The target is an Rrf2 family protein from Peptococcus. The site of interest is a loop and the strands and helices around it, a surface that mixes nonpolar side chains, exposed backbone and charged groups.

Target sequence: MALNVTTDYAIRILLFLSANAPLGVSVTGKIIAEDMRIPYNYFLKIVPHLKRAGFIESFQGKNGGFALVRQPEDITLYDVIAAMDDDLVVSECLHNPAACGRNASSHCAVHNVFSDIQTNLDKHLKSVTLDQLQHNQQLIDDLKPVDG

Starting design, a helical minibinder of 71 residues: SELERLERKKRYWRPKALEANRLVYLWNKSGGKSERLLREMKRKGIDEEMAYKYWREYKYWKNKLWDYKAQ

In silico complex, binder last:
């Protein structure tokens, strides 16, 4: 189980914006893609998902680019995964109940364990905000030598 | 208390940062062409540089408060 590469890039885009510009202030797509090492063709495919989710807006003209428009503390990892039409599912049978064979009240001990694991994973993803990620990154940066 | 001090710092800077960000956002949305917004921004001493400054202050105190509560 792994996130799509586009979801990883989406997290990078949002993290860059939360760390490097105030809410509503744009940065060019070229700067974002270069600094976060995102191939520009993927950047262009990701932006519509983030705009549709209401995380960013695009701007035209000489001050053009993309700006974060939702508070970082209101965006979770769960939200970003959902915005990219992605998921993290620990077992295929959680997607398809029919894959679990015969149903009894405790029908599949394995299914029940994976369901519980999935619930905890989802809860954790919902607890990690972009604000927390940006703050943790800032703590790491503060520990770096002067030339950071 | 230290908690009260940190909360006061965050409470002071948050509205200043949010207003500066709103004005710069609207200015950028206008394509840099709204005379009304330019006059308001000049009256309030707000430009993009000041929006970054207020945002950095707000972020600093928010993170300080966060670290204090997490001890």
């Amino acid at each position: 189980m792994a996130l799509n590469v586009t979801t990883d890039y989406a997290i990078r885009i949002l993290l860059f914006l939360s760390a490097n510009a105030p809410l509503g202030v744009s940065v060019t797509g070229k700067i974002i893609a270069e600094d976060m090492r995102i191939p520009y063709n993927y950047f262009l495919k990701i932006v519509p998902h983030l705009k549709r989710a209401g995380f960013i807006e695009s701007f035209q003209g000489k001050n053009g680019g993309f700006a974060l428009v939702r508070q970082p503390e209101d965006i979770t990892l769960y939200d970003v995964i959902a915005a990219m039409d992605d998921d993290l599912v620990v077992s295929e049978c959680l997607h398809n109940p029919a894959a679990c064979g015969r149903n009894a009240s405790s029908h599949c001990a394995v299914h029940n364990v994976f369901s519980d694991i999935q619930t905890n994973l989802d809860k954790h993803l919902k607890s990690v905000t972009l604000d927390q990620l940006q703050h943790n990154q800032q703590l790491i940066d503060d520990l770096k030598p002067v030339d950071g | 208390s230290e908690l009260e001090r940190l909360e006061r710092k965050k409470r002071y800077w948050r509205p200043k940062a949010l207003e500066a960000n709103r004005l710069v956002y609207l200015w950028n949305k206008s394509g840099g062409k709204s005379e009304r917004l330019l006059r308001e921004m000049k009256r309030k001493g707000i430009d993009e540089e000041m929006a970054y400054k207020y945002w950095r202050e707000y972020k600093y105190w928010k993170n300080k408060l966060w670290d204090y509560k997490a001890q």

All structures and binding effects described here are computed predictions, not experimental measurements. Each variant is built on the best design so far, the incumbent, and compared with it.

## Variant 1: N63R

N63R puts a long cationic side chain in the binder's third helix. The starting design has no reliable placement on the target, so Asn63 has no assignable partners. The variant ranks about level and is not kept. Its placement remains just as uncertain.

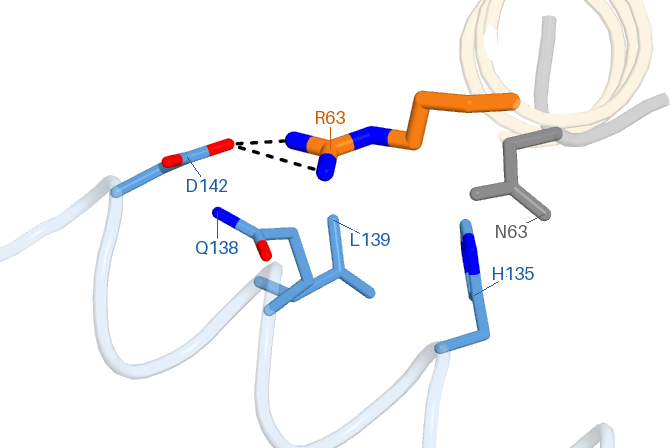
N63R near target His135, Gln138, Leu139 and Asp142, with the old side chain gray, the new one orange and target residues blue. Here and below, any dashes link polar atoms that lie close in one sampled model; the text follows the consensus of the predictions, so the two can differ.

## Variant 2: L18Y

L18Y exchanges a first-helix leucine, whose contacts are likewise undefined, for a larger aromatic residue. It ranks lower, and the starting design stays. With neither complex well defined, contacts cannot explain the loss.

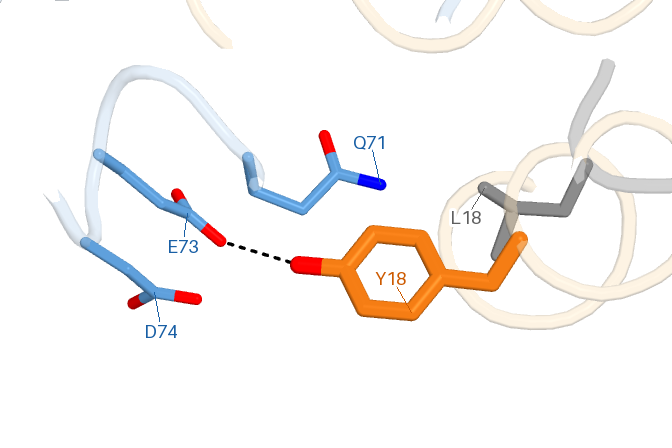
L18Y with target Gln71, Glu73 and Asp74.

## Variant 3: N21S

N21S shortens another first-helix residue without known partners, trading an amide for a hydroxyl. This variant ranks far higher and becomes the incumbent. The binder now settles into a definite position, with Ser21 grazing Pro22 and Leu23 of the target loop. So light a contact suggests that the benefit is steric: a smaller side chain may let the helix approach the loop.

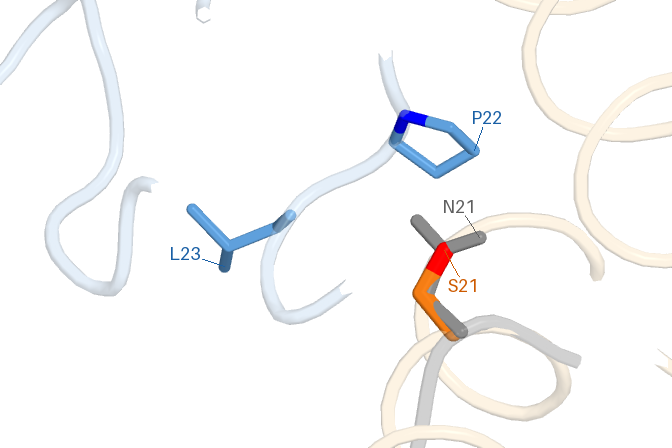
N21S beside target Pro22 and Leu23.

## Variant 4: W55F and K59Q

Both replacements lie in the third helix, where Trp55 rests against target Ala19, Asn20, Ala21 and Pro22, and Lys59 hydrogen-bonds to the Ala19 backbone. The pair is expected to help and is carried forward.

Phe55 covers the same stretch with a smaller ring, Gln59 bonds to the backbone of target Ser18, and binder Ser21 presses more closely on Pro22. A snugger fit is plausible, though neither replacement can be credited alone.

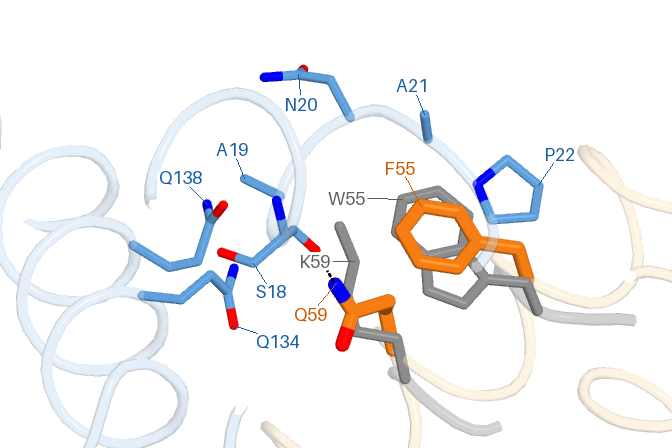
W55F and K59Q with target Ser18 through Pro22, Gln134 and Gln138.

## Variant 5: A17Y, E35K and N63R

Binder Ala17, in the first helix, and Glu35, in the second, make no lasting contact, while Asn63 now lies against target His135 and hydrogen-bonds to it. The triple replacement is superior by the score and becomes the incumbent.

Tyr17 lays its ring on target Pro22 and bonds to the Leu23 backbone, while binder Ser21 gives up its packing on Pro22. Arg63 runs along target His135 and Gln138 to form a salt bridge with Asp142. Lys35 finds no steady partner. Aromatic rings suit proline's nonpolar face, which offers one explanation, but the three effects are not separated.

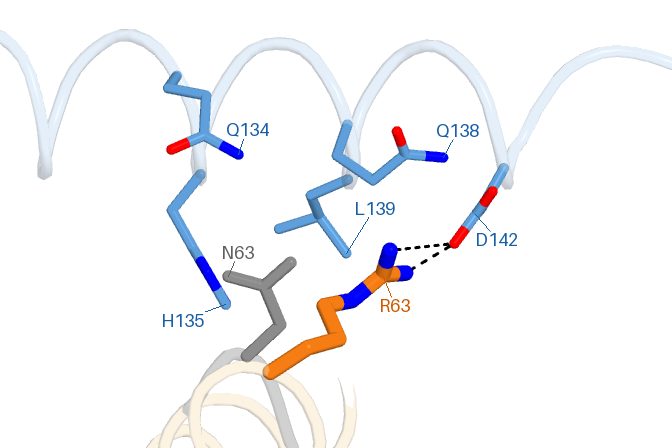
N63R among target Gln134, His135, Gln138, Leu139 and Asp142.

## Variant 6: Y17H, S21D and R63K

In the incumbent, Tyr17 covers target Pro22, both Tyr17 and Ser21 bond to the Leu23 backbone, and Arg63 pairs with Asp142. Replacing all three ranks far lower, and the variant is dropped. No dependable binding arrangement remains. Aspartate may be costly to bury against a largely nonpolar loop, although the smaller ring and shorter cation could contribute.

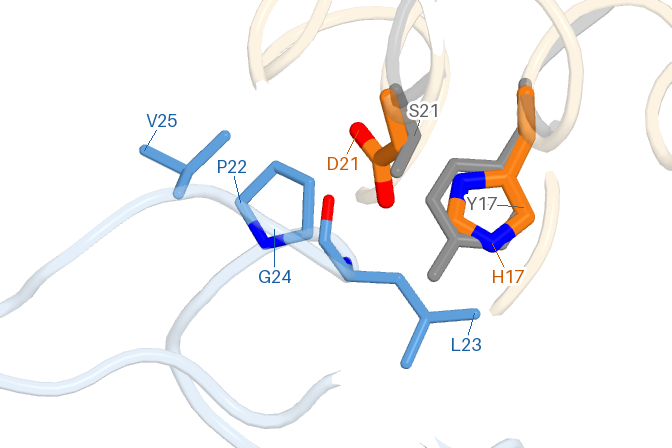
S21D and Y17H overlaid on the earlier design's pose, beside target Pro22, Leu23, Gly24 and Val25.

## Variant 7: Y17V and N28L

Y17V removes the ring that meets target Pro22 and Leu23, and N28L makes a first-helix contact with target Phe59 nonpolar. Together they are expected to hurt, so neither is kept.

Leu28 touches Phe59 and the target's own Asn63, but Val17 has no stable contact. Hydrogen bonds from binder Arg14 to Gln71 and from Ser21 to Leu23 also disappear. The looser hold on the loop probably outweighs any added packing.

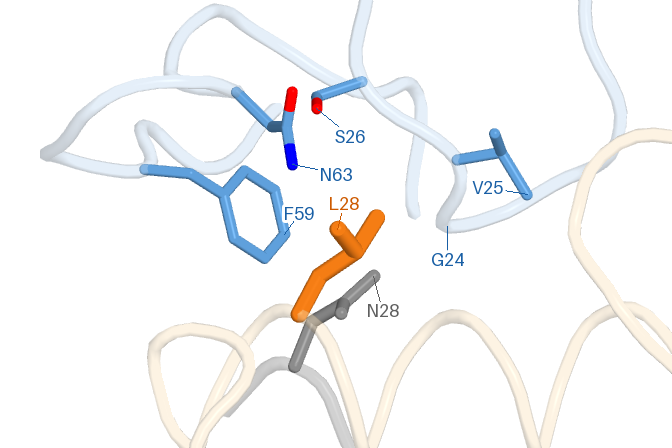
N28L with target Gly24, Val25, Ser26, Phe59 and Asn63.

## Variant 8: R14K

R14K preserves the charge of a first-helix residue that hydrogen-bonds to target Gln71. The ranking is essentially unchanged, and Arg14 stays. Lys14 forms a salt bridge with target Glu73 instead, apparently exchanging one polar contact for another of similar worth.

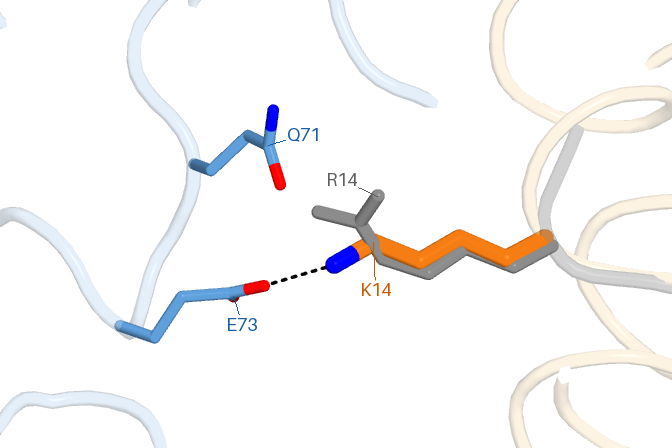
R14K near target Gln71 and Glu73.

## Variant 9: N28Q, Q59E and R63Y

Binder Asn28 touches target Phe59, binder Gln59 bonds to the Ser18 backbone, and Arg63 contacts His135, Gln138 and Asp142. By the score this variant is far inferior, and it is set aside.

Gln28 only brushes target Gly24 through Ser26, Glu59 turns to Gln134, and Tyr63 lies on His135, Gln138 and Leu139 without a salt bridge. Binder Lys62 gains His135, but Arg14, Tyr52 and Trp66 lose Gln71, Val25 and Gln132, respectively. Charged glutamate cannot donate a hydrogen bond to a backbone carbonyl, which may be one source of this broad disturbance.

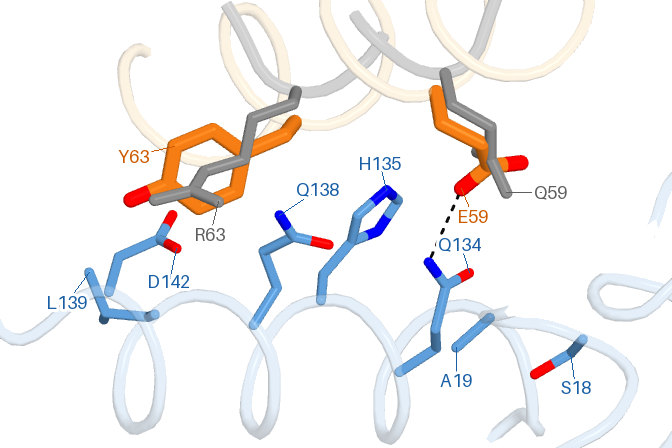
R63Y and Q59E with target residues including Ser18, Gln134, His135 and Asp142.

## Variant 10: Y25K, Y52L and D67E

First-helix Tyr25 lies against target Gly24, Glu57 and Phe59 and hydrogen-bonds to Glu57. In the third helix, Tyr52 covers target Ala21, Pro22 and Val25, and Asp67 bonds to His135. The combination is expected to hurt greatly and is discarded. The binder can no longer be placed with confidence, plausibly because two broad aromatic surfaces vanish at once.

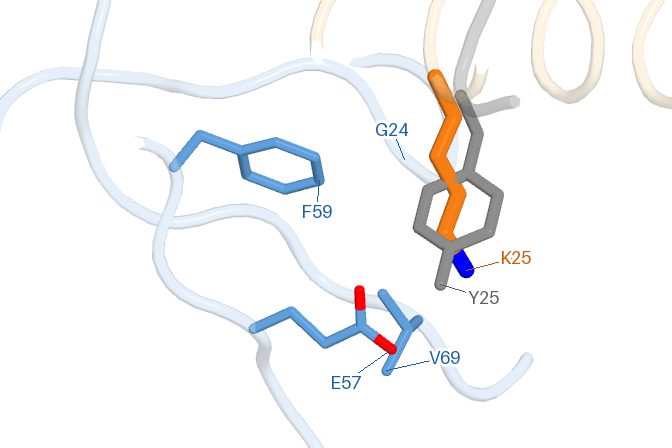
Y25K with target Gly24, Glu57, Phe59 and Val69.

## Variant 11: R14Q and D67E

These replacements alter the binder's hydrogen-bond partners for target Gln71 and His135, respectively. The variant ranks alongside the incumbent, which is retained.

Gln14 scarcely reaches Gln71, and Glu67 moves onto target Leu139, near the like charge of Asp142. Binder Lys62 gains a salt bridge to Glu73 and contact with His135. Either the original bonds matter little or these gains offset them.

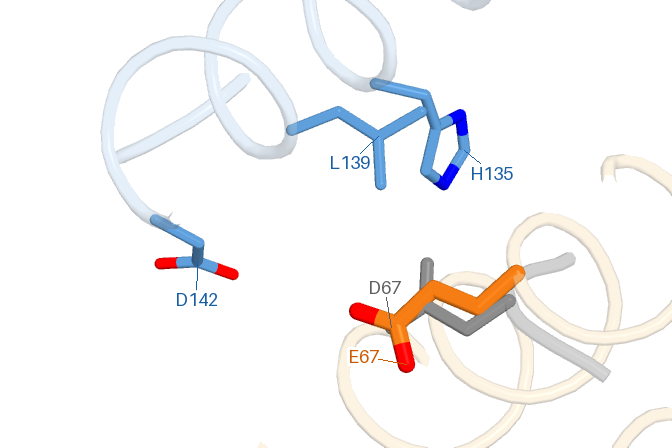
D67E near target His135, Leu139 and Asp142.

## Variant 12: S21A and W66R

S21A removes the hydroxyl bonded to the target's Leu23 backbone. W66R replaces a third-helix ring that lies on target Gln132 and His135 and bonds to the latter. The pair is expected to make little difference and is not adopted.

Ala21 lightly touches Pro22 and Leu23. Arg66 stays against His135 and engages both the charge and backbone of target Asp131, while binder Lys62 pairs with Glu73. Tolerance of alanine suggests that smallness matters most at position 21, although the new salt bridges could mask a loss.

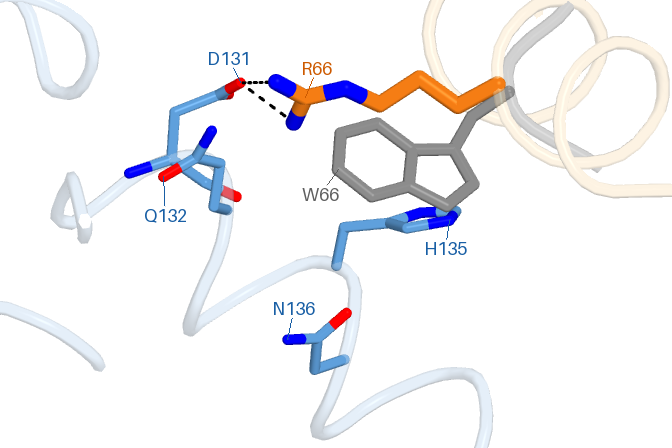
W66R with target Asp131, Gln132, His135 and Asn136.

## Variant 13: Y25F, Y58S and D67E

Y25F deletes the hydroxyl that bonds to target Glu57, Y58S removes a third-helix ring that skims Glu73, and D67E lengthens a partner of His135. The result ranks far lower and is not kept.

Phe25 meets target Gly24, Phe59 and Val69 but loses Glu57. Ser58 has no regular partner, and Glu67 sits near acidic Asp142. Since D67E is tolerated in variant 11, suspicion falls on the lost hydroxyl or on a structural role for Tyr58.

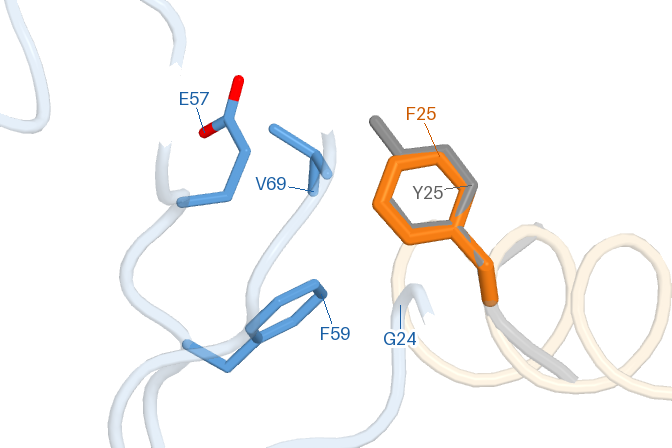
Y25F beside target Gly24, Glu57, Phe59 and Val69.

## Variant 14: R63N

R63N restores the starting residue in place of the arginine that spans target His135, Gln138 and Asp142. By the score the two are about equal, and Arg63 remains. Asn63 again touches and hydrogen-bonds to His135. The salt bridge thus appears dispensable, and the gain in variant 5 more likely comes from A17Y, E35K or both.

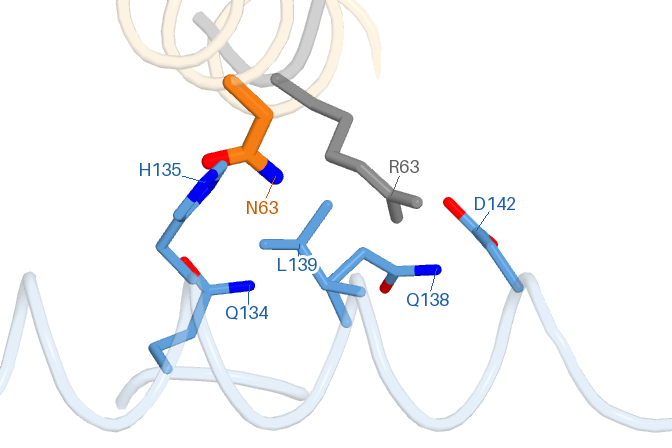
R63N among target Gln134, His135, Gln138, Leu139 and Asp142.

## Variant 15: L18I and A51G

Binder Leu18 makes only glancing contact with target Leu23 and Gln71, as does third-helix Ala51 with Pro22. The double replacement is far inferior by the score, leaving the incumbent in place.

Ile18 still grazes Gln71 and Gly51 still grazes Pro22, but binder Arg14 and Ser21 lose their hydrogen bonds. The direct contacts hardly explain so large a fall. Glycine and β-branched isoleucine favor helices less than the residues they replace, so the binder's fold may suffer.

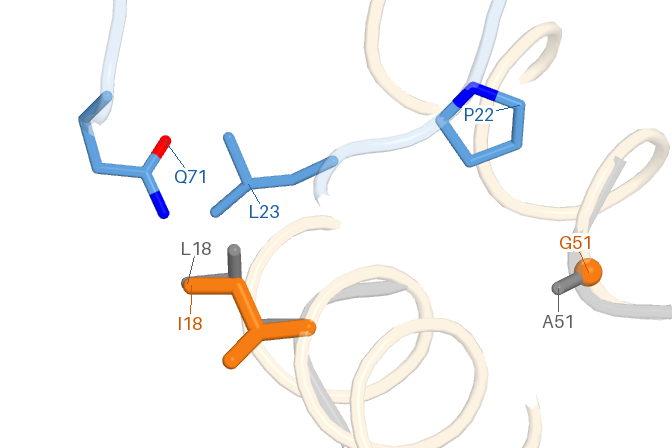
L18I and A51G with target Pro22, Leu23 and Gln71.

## Variant 16: L18N and K29L

L18N makes the light contact with target Leu23 and Gln71 polar, while K29L removes a first-helix salt bridge to Glu57. This variant ranks lower and is dropped.

Asn18 just reaches Gln71, Leu29 rests on target Phe59, and binder Lys62 pairs with Glu73. However, binder Tyr25 also parts from Glu57, and Arg14 loses its bond to Gln71. Depriving Glu57 of both partners is a likely cost, though every variant that alters Leu18 also ranks lower.

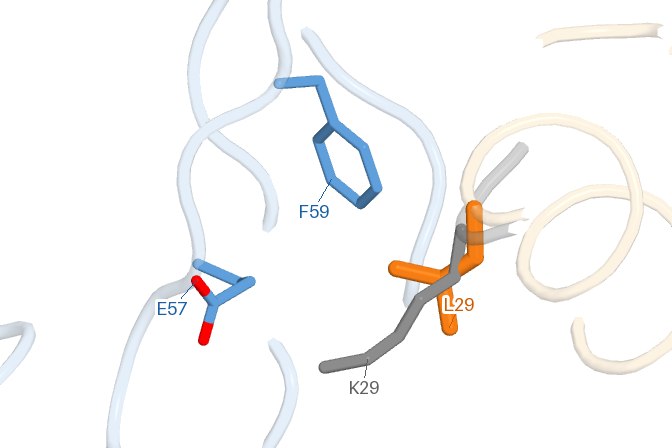
K29L beside target Glu57 and Phe59.

## Variant 17: Y25M, F55L and R63Y

Aliphatic side chains replace Tyr25, which meets target Gly24, Glu57 and Phe59, and Phe55, which covers Ala19 through Pro22. Tyrosine replaces Arg63, the partner of target Asp142. The set is expected to hurt severely and is not adopted.

Met25 loses Glu57, Leu55 covers only Ala21 and Pro22, and Tyr63 bonds to target Asp131 and Gln134. Binder Ala51 and Lys62 gain packing, but Ser21 loses its backbone bond and Asn28 leaves Phe59. The new contacts seem unable to make up for the two missing rings.

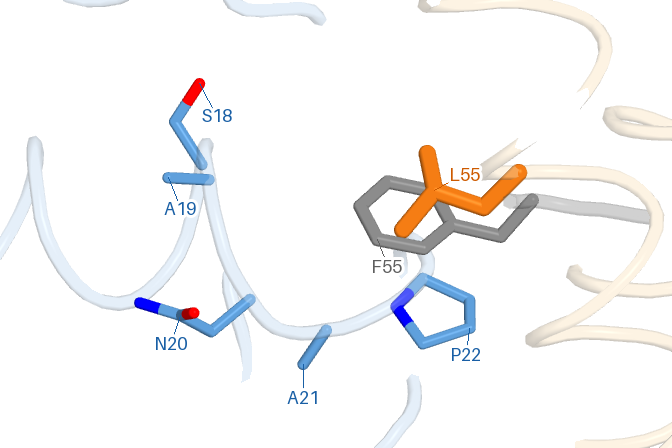
F55L against target Ser18 through Pro22.

## What the target favors

The best design is variant 5, which carries A17Y, N21S, E35K, W55F, K59Q and N63R. It ranks far higher than the start and has a confidently predicted interface.

Final sequence: SELERLERKKRYWRPKYLEASRLVYLWNKSGGKSKRLLREMKRKGIDEEMAYKYFREYQYWKRKLWDYKAQ

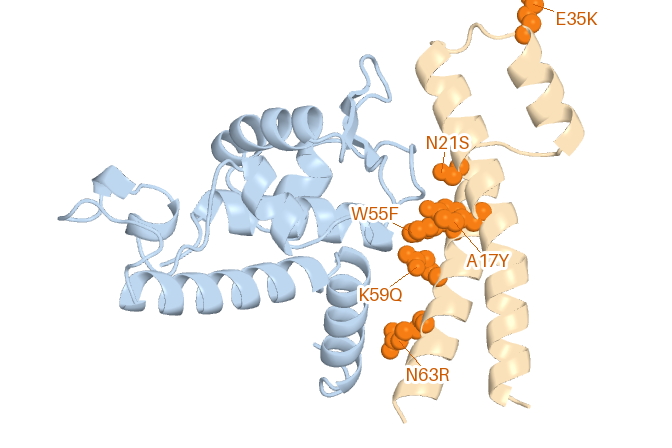
The final complex, with the target pale blue, the binder pale orange and side chains that differ from the start as orange spheres.

The predictions favor a binder that surrounds the target's Ala21 to Val25 loop with aromatic rings at positions 17, 52 and 55, and offers the nearby Ser18 backbone a hydrogen bond from Gln59. A small residue at binder position 21 has the clearest support, since serine there is the only single replacement to bring a large gain. At target Glu57 and Phe59, the preferred partners are Tyr25, with both ring and hydroxyl, and cationic Lys29, though this evidence comes from combined replacements.

Binder positions 14, 63, 66 and 67 accept some alternative polar side chains, and extra salt bridges there bring no evident advantage. The predictions argue against bulk or negative charge at 21, an acid at 59, removal of the interface rings, and poorer helix formers at 18 and 51, even though those two positions hardly meet the target.